Mutational analysis of a minibinder against a Sphingomonas Htaa domain-containing protein

The target is an Htaa domain-containing protein from an unclassified Sphingomonas, possibly a single domain of it, with the sequence: MSEEEGFPGLGWPIRGSFARYVGSLPDGRAALDGAIVASRLCGLVFRLADMGGFDAASGSGVLKFGGRIGFTGHFGMLRLDIAEPWLLIESGAGMLSIAGRSGAEGQDRFDLAAFRIVWSDAAHMEGQGEALALTARGAALFGGAYAEGAELDPFILRLAQ

The starting design is a helical minibinder of 63 residues: PTISLEEFMRLVDQQIADLGLSEDTAEDMRAHQVAFHKEDPERALEVAEQMRRDHAARKKAQQ

This is the structural model for those sequences.
Amino acid sequence: MSEEEGFPGLGWPIRGSFARYVGSLPDGRAALDGAIVASRLCGLVFRLADMGGFDAASGSGVLKFGGRIGFTGHFGMLRLDIAEPWLLIESGAGMLSIAGRSGAEGQDRFDLAAFRIVWSDAAHMEGQGEALALTARGAALFGGAYAEGAELDPFILRLAQ
Amino acid sequence: PTISLEEFMRLVDQQIADLGLSEDTAEDMRAHQVAFHKEDPERALEVAEQMRRDHAARKKAQQ
């Protein structure tokens, strides 16, 4: 497996300590559909699906990524789905949204975490998301284990091969 | 019947020690188990009973 497999895309472990917690459970599972566990840099990559709404000159707009990871454990009482992350970026800040389960046809998205982005190039083709902070709806997705504003792992953004 | 949060978390901490979990993994386990106990206290009792059995089995295997 190439360490860069899944790019161009969003390299985002979501929250590594959580994933390790799920892995410690006797019935813990992570199920992937379109997301790739291959990158040494971050371990989980959501492939770039669309950047037609992104203005590379300004580094602003909408970036859409595909794929899904579902975590389960504790006899079904632990369940978390992260699907089709999108980044809405404006002026070095952004909102990461995911597809909602109730809107499986792509009708319903919700904002998961706010972030800041730091670009490593002037063309805005490579960067890192940092200071990810859960929204209230994002915190609810984790069943109350983390408060609104709690930090998620940084992500790596690579838009060119 | 239910189990107090204090006793439930004692069993969680015992399981963390039994499994040798890293500190950051243990912190996430504790956070999720606190939330679970609050959300479903009857199911938490069932989980606690299983944690007790698992610990007892582990101690016998070490004798």
């Amino acid at each position: 497996m190439s360490e860069e497999e899944g790019f161009p895309g969003l390299g985002w472990p979501i929250r590594g300590s959580f994933a390790r917690y799920v892995g410690s459970l006797p019935d813990g599972r992570a199920a992937l559909d379109g997301a790739i566990v291959a990158s040494r840099l971050c371990g989980l990559v959501f492939r770039l699906a669309d950047m037609g709404g992104f203005d590379a000159a300004s580094g602003s707009g909408v970036l859409k990524f595909g794929g899904r990871i579902g975590f389960t454990g504790h006899f079904g009482m632990l369940r978390l789905d992260i699907a089709e992350p999108w980044l809405l970026i404006e002026s070095g800040a952004g909102m990461l949204s995911i597809a909602g389960r109730s809107g499986a046809e792509g009708q319903d998205r919700f904002d998961l975490a706010a972030f800041r982005i730091v670009w490593s190039d002037a063309a805005h083709m490579e960067g890192q998301g940092e200071a990810l902070a859960l929204t209230a709806r994002g915190a609810a997705l984790f069943g109350g284990a983390y408060a609104e504003g709690a930090e998620l792992d940084p992500f790596i953004l690579r838009l060119a091969q | 019947p239910t189990i107090s949060l204090e006793e439930f978390m004692r069993l969680v901490d015992q399981q963390i020690a039994d499994l040798g979990l890293s500190e950051d993994t243990a912190e996430d386990m504790r956070a999720h188990q606190v939330a679970f106990h609050k959300e479903d206290p009857e199911r938490a009792l069932e989980v606690a009973e299983q944690m007790r059995r698992d610990h007892a089995a582990r101690k016998k295997a070490q004798q």

The target site comprises helical residues S17, F18, R20, Y21, S24 and F142, strand residue L78, and loop residues R15, L25, P26, H74, F75, M77 and G143 to Y146. The starting binder meets it mainly through helix 2. All structures and outcomes below are model predictions, unverified by experiment. Each mutant is made from, and compared with, the best design so far, termed the baseline. Mutations always refer to the binder.

1. If Q14→E and T25→D are made, binding to the target is likely to be poorer. Q14, in helix 1, has no lasting target contact, whereas T25, in helix 2, rests against target R20 and Y21. The mutant cannot be placed reliably on the target. A carboxylate may be unwelcome beside the Y21 ring, but the two mutations cannot be judged separately.

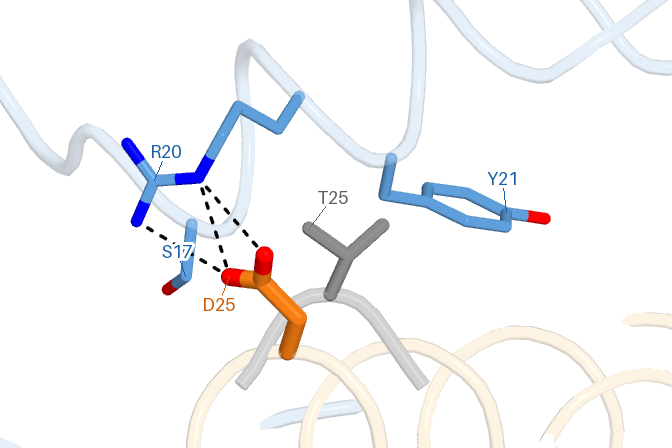
T25→D beside target S17, R20 and Y21, with the old side chain gray, the new one orange and target residues blue. The close-ups each come from a single predicted structure, whose polar contacts are dashed; only those that persist from model to model count as bonds in the text.

2. The binder is altered by A35→D. Its predicted grip on the target is thereby greatly loosened. The methyl group of A35, in helix 2, lies against target A145, and with aspartate no dependable binding geometry emerges. The glycine- and alanine-rich target loop probably offers neither room nor a compensating charge for an acid.

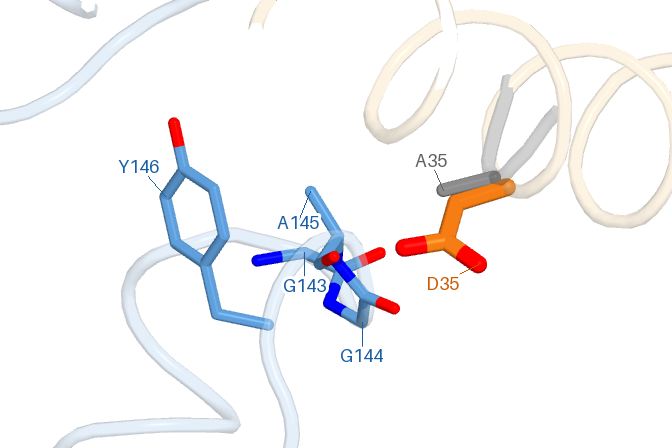
A35→D, overlaid on the baseline pose, near target G143, G144, A145 and Y146.

3. With T25→S and D28→E, both in helix 2, the modelled association seems to improve. S25 keeps the contact with target Y21 but leaves R20. Like the aspartate, E28 forms a salt bridge with target R15 and hydrogen bonds with S17 and Y146. It gives up a hydrogen bond to the F18 backbone, but its longer chain lies against the F18 and Y21 rings. Elsewhere, binder Q15 and M29 gain contact with target H74, and binder L19 with target P26, while binder A31 leaves target A145. This suggests a small reseating of the binder, attributable to neither mutation alone. Both enter the baseline.

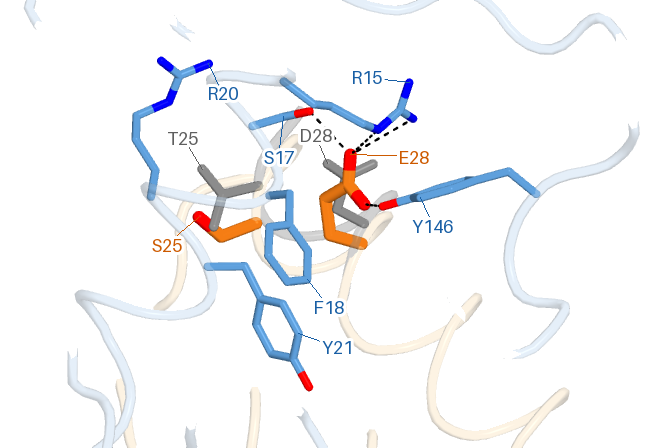
D28→E and T25→S with target R15, S17, F18, R20, Y21 and Y146.

4. The M29→W mutant is predicted to underperform the baseline by a wide margin. M29, in helix 2, fits against target Y21 and H74, but the mutant's position on the target is uncertain. A rigid indole is plausibly too bulky for a space that flexible methionine can follow.

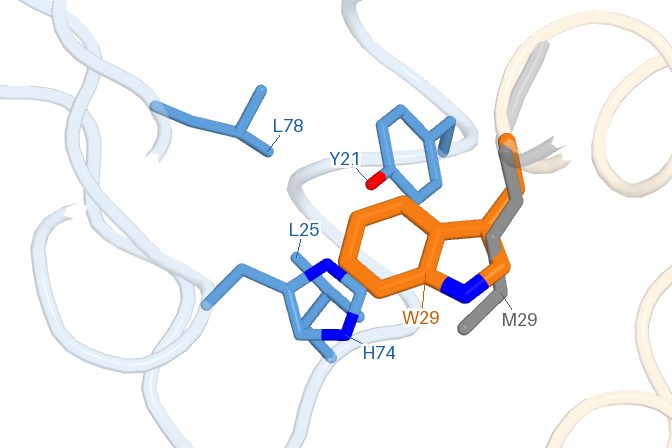
M29→W, overlaid on the baseline pose, among target Y21, L25, H74 and L78.

5. If D54→E is made, binding is likely to be comparable. D54, in helix 3, has no persistent partner on the target. The longer glutamate reaches target F75, and binder Q33 picks up target M77. These additions bring no evident benefit, perhaps because polar side chains gain little from nonpolar neighbours, and D54 is retained.

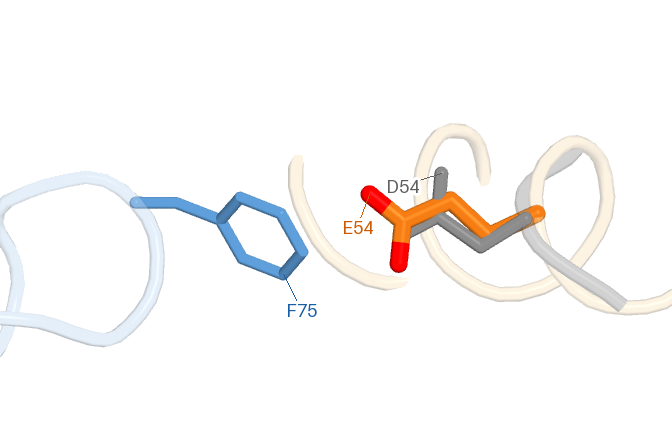
D54→E next to target F75.

6. The binder is altered by E28→Y and M29→L. Its computed hold on the target is thereby much weakened, and no credible pose is found. Tyrosine cannot reproduce the salt bridge to target R15, while branched leucine may fit target Y21 and H74 less well than methionine. Either could be responsible.

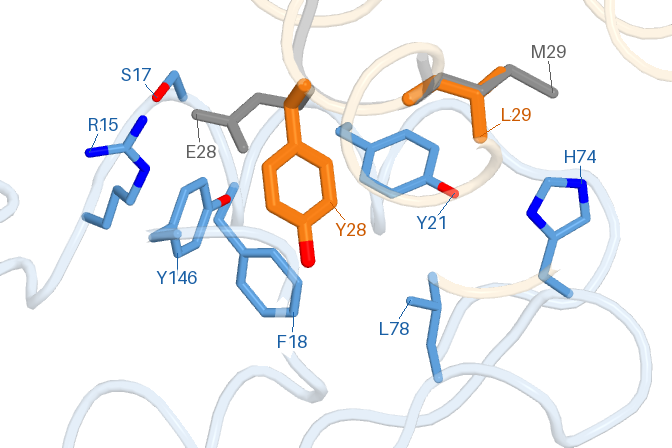
E28→Y and M29→L, overlaid on the baseline pose, with target R15, S17, Y21, H74 and Y146.

7. With L19→V and D24→G, the modelled association seems to deteriorate sharply. In the baseline, L19 of helix 1 touches target P26, and D24 of helix 2 lies against target S17 and pairs with R20. The mutant has no well-defined placement. Valine may fall short of P26, and glycine both removes the charge and tends to destabilize helices, but their shares are unknown.

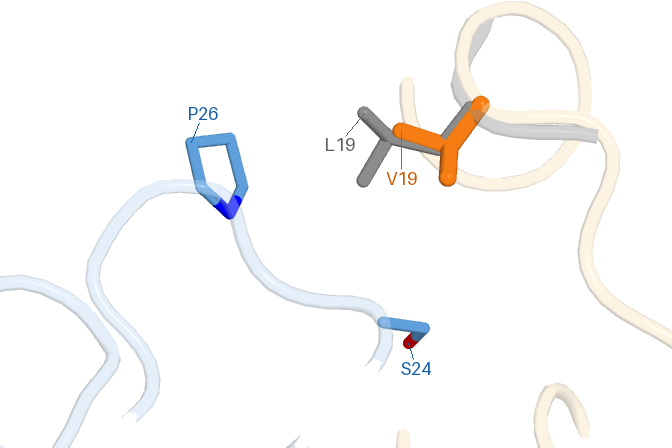
L19→V, overlaid on the baseline pose, near target S24 and P26.

8. The E28→R mutant's predicted binding falls far below that of the baseline. No trustworthy complex is obtained. Arginine brings a positive charge to where glutamate paired with target R15, so repulsion probably replaces attraction, and it cannot accept hydrogen bonds from target S17 and Y146.

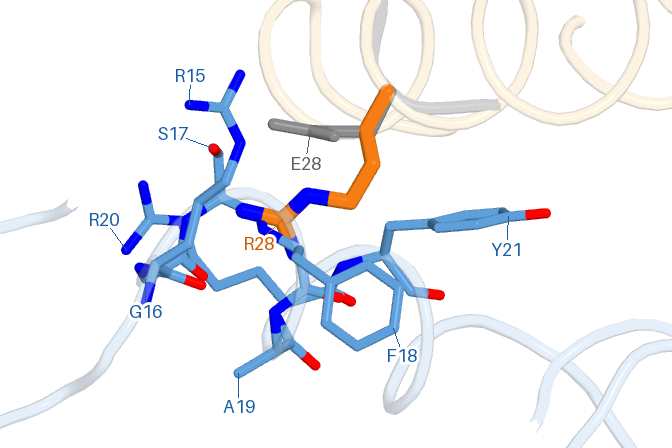
E28→R, overlaid on the baseline pose, facing target R15, S17, F18 and Y21.

9. If E28→D and M29→I are made, binding is likely to be much poorer. The mutant's pose is unresolved, although aspartate reached target R15 in the starting design. Suspicion therefore falls on the β-branched isoleucine, which may sit badly against target Y21 and H74, though the shorter acid could also contribute now that position 25 is serine.

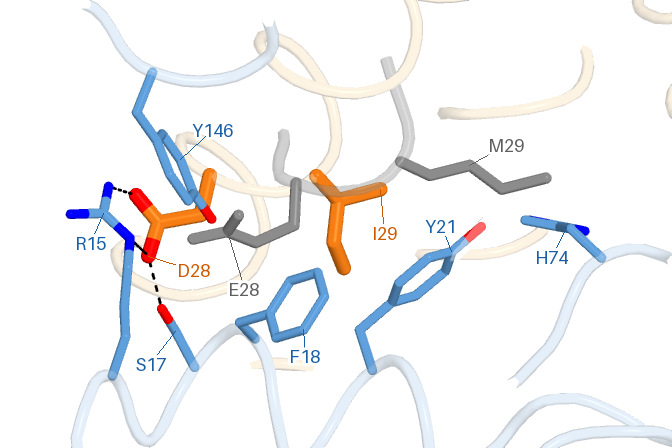
E28→D and M29→I with target R15, S17, F18, Y21, H74 and Y146.

10. The binder is altered by F36→Y and R43→N. Its predicted grip is thereby loosened. At position 36, in helix 2, tyrosine lies against target M77 as phenylalanine does. In helix 3, the baseline's R43 donates a hydrogen bond to the backbone of target F75, whereas the shorter asparagine only contacts M77. Losing that bond is a plausible cost, but the added tyrosine hydroxyl cannot be excluded.

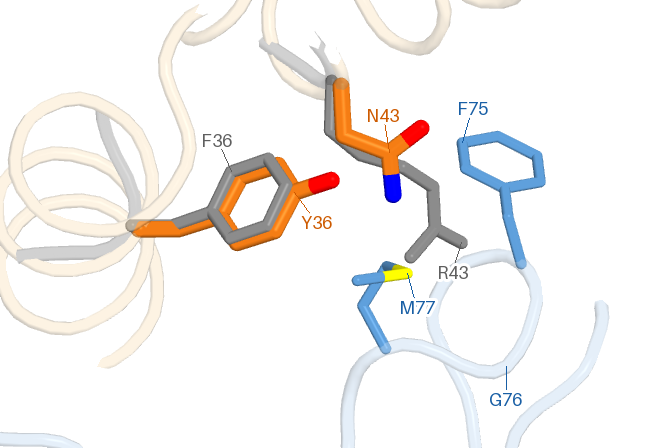
R43→N and F36→Y beside target F75, G76 and M77.

11. With E28→L, the modelled association seems to deteriorate. Leucine still meets target S17, Y21 and Y146, but the R15 salt bridge, the hydrogen bonds and the F18 contact disappear. One helical turn away, binder H32 loses target F18, A145 and its hydrogen bond to Y146, gaining G143 instead. Nonpolar bulk apparently cannot replace a carboxylate that may also keep helix 2 in position.

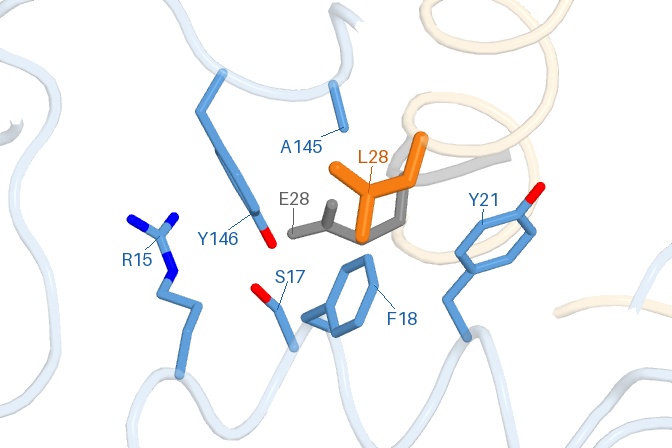
E28→L among target R15, S17, F18, Y21, A145 and Y146.

12. The mutant carrying E28→K and F36→L is expected to bind far less well than the baseline. It finds no settled position on the target. Lysine reverses the charge facing target R15, and leucine offers target M77 less surface than phenylalanine. The result with arginine points to the charge reversal, although this pair does not isolate it.

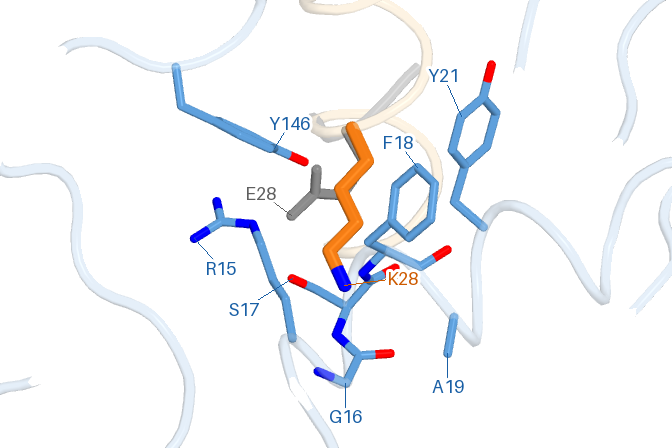
E28→K, overlaid on the baseline pose, near target R15, S17, F18, Y21 and Y146.

13. If F36→Y and R43→M are made, binding is likely to be considerably poorer. The model gives no reliable arrangement of the complex. Methionine approaches arginine in length but cannot donate a hydrogen bond to the target F75 backbone. Since mutant 10 also pairs Y36 with the loss of R43, the two effects remain confounded.

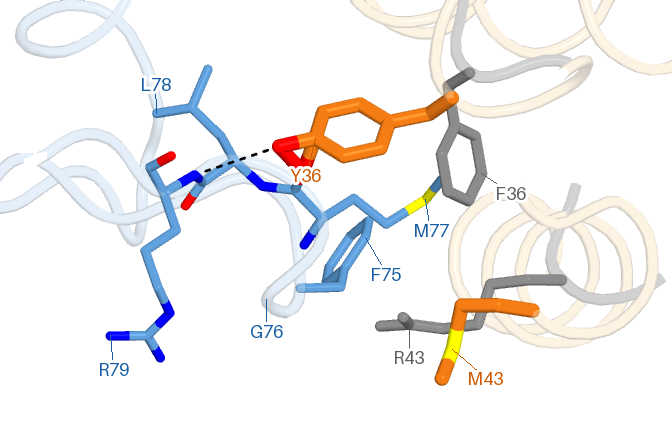
F36→Y and R43→M along target F75, G76, M77, L78 and R79.

14. The binder is altered by Q15→L. Its computed hold on the target is thereby weakened. Q15, in helix 1, forms a hydrogen bond with target H74, while leucine makes no sustained target contact. Here a polar amide appears more useful than added hydrophobicity.

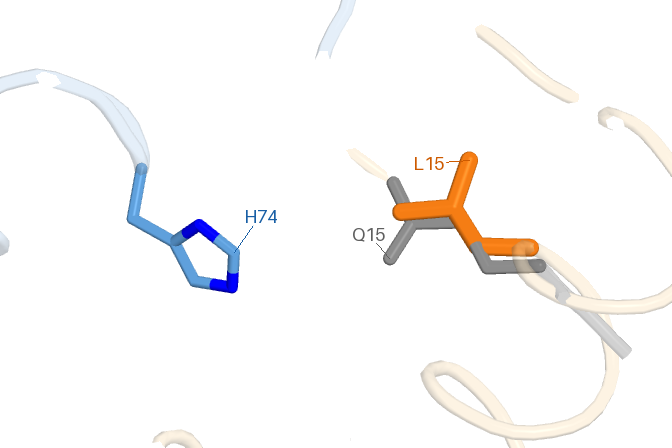
Q15→L opposite target H74.

15. With E28→K alone, the modelled association seems to deteriorate severely. The glutamate's network with target R15, S17 and Y146 gives way to an indeterminate pose. Lysine is thus sufficient to account for mutant 12, leaving the effect of F36→L unknown. Both basic residues fare worse here than neutral leucine, consistent with repulsion by target R15.

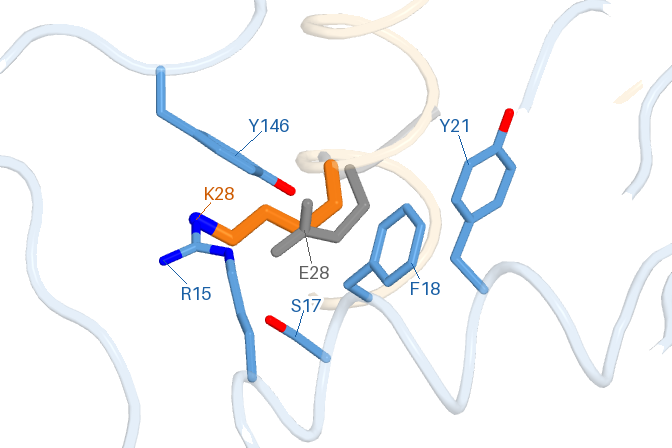
E28→K, overlaid on the baseline pose, with target R15, S17, F18, Y21 and Y146.

16. The D24→S mutant's predicted binding parallels that of the baseline. Serine gives up the contact with target S17 and the salt bridge with R20, which it now only grazes. This ion pair seems dispensable, perhaps because it is exposed to solvent, so mutant 7 more likely suffered from glycine itself or from L19→V. D24 stays in the baseline.

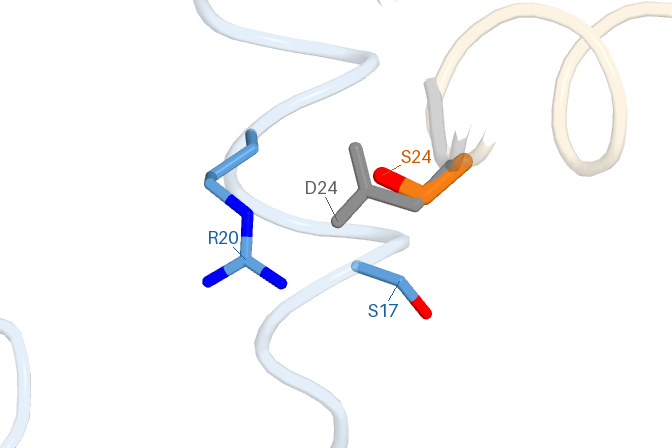
D24→S beside target S17 and R20.

17. If E39→R is made, binding is likely to be better. E39, in helix 2, only brushes target G143, whereas arginine lies against that residue and forms a hydrogen bond with its backbone. An exposed loop carbonyl plausibly suits a long hydrogen-bond donor better than an acid. R39 joins the baseline.

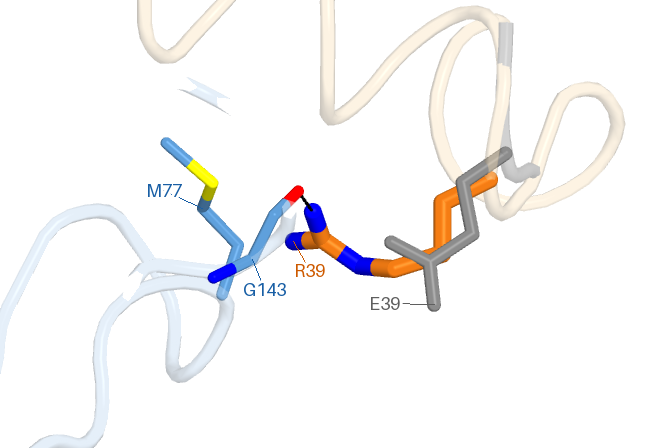
E39→R near target M77 and G143.

18. The binder is altered by H32→F. Its predicted grip on the target is thereby greatly tightened. H32, in helix 2, sits among target F18, Y21, L78, A145 and Y146, forming a hydrogen bond with the last. Phenylalanine forfeits this bond, but keeps those neighbours and also reaches target F142. Binder F36 gains target H74 and L78, binder R39 moves its backbone hydrogen bond from target G143 to M77, and binder A35 leaves target G144. Filling this largely hydrophobic pocket with a nonpolar ring appears to outweigh the lost bond. The mutation is kept.

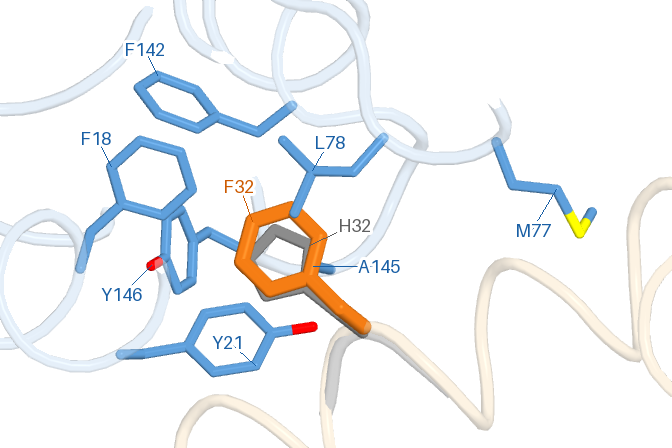
H32→F among target F18, Y21, M77, L78, F142, A145 and Y146.

The best design overall is mutant 18, which combines T25→S, D28→E, H32→F and E39→R. It has a confidently modelled interface and is predicted to bind far better than the starting design. Its sequence is: PTISLEEFMRLVDQQIADLGLSEDSAEEMRAFQVAFHKRDPERALEVAEQMRRDHAARKKAQQ

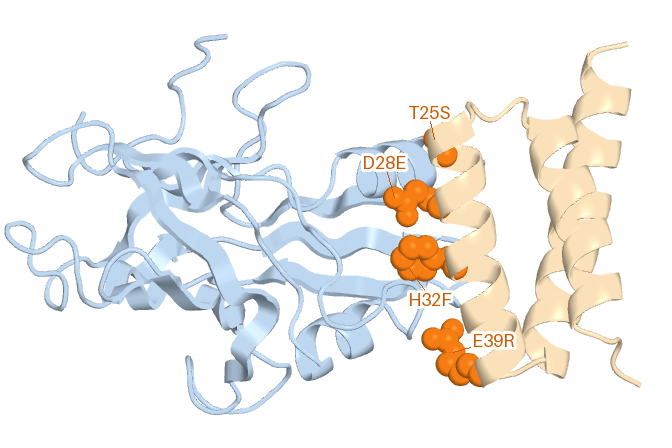
The final complex, with the target pale blue, the binder pale orange and side chains that differ from the start as orange spheres.

For this target, the predictions favor an interface carried by helix 2. Binder position 28 calls for an acid, glutamate in the best design, to engage target R15, S17 and Y146. Position 32 calls for a nonpolar aromatic ring in the pocket lined by target F18, Y21, L78, F142, A145 and Y146. Around these, the best design places a small serine at 25 and a flexible methionine at 29 against target Y21, alanine at 35 against target A145, and phenylalanine at 36 against target H74, M77 and L78.

At the edges, the predictions favor hydrogen-bond donors. Arginine at 39, and more tentatively at 43, serves the target's loop backbone. Glutamine is preferred to leucine at 15, although its bond to target H74 is absent from the final model. Binder A44, V47, Q50 and M51 of helix 3 cover the target's H74 to M77 loop, but their individual worth is untested. Position 24 tolerates serine and position 54 glutamate. The changes to avoid are a basic or purely hydrophobic residue at 28, tryptophan at 29 and an acid at 35.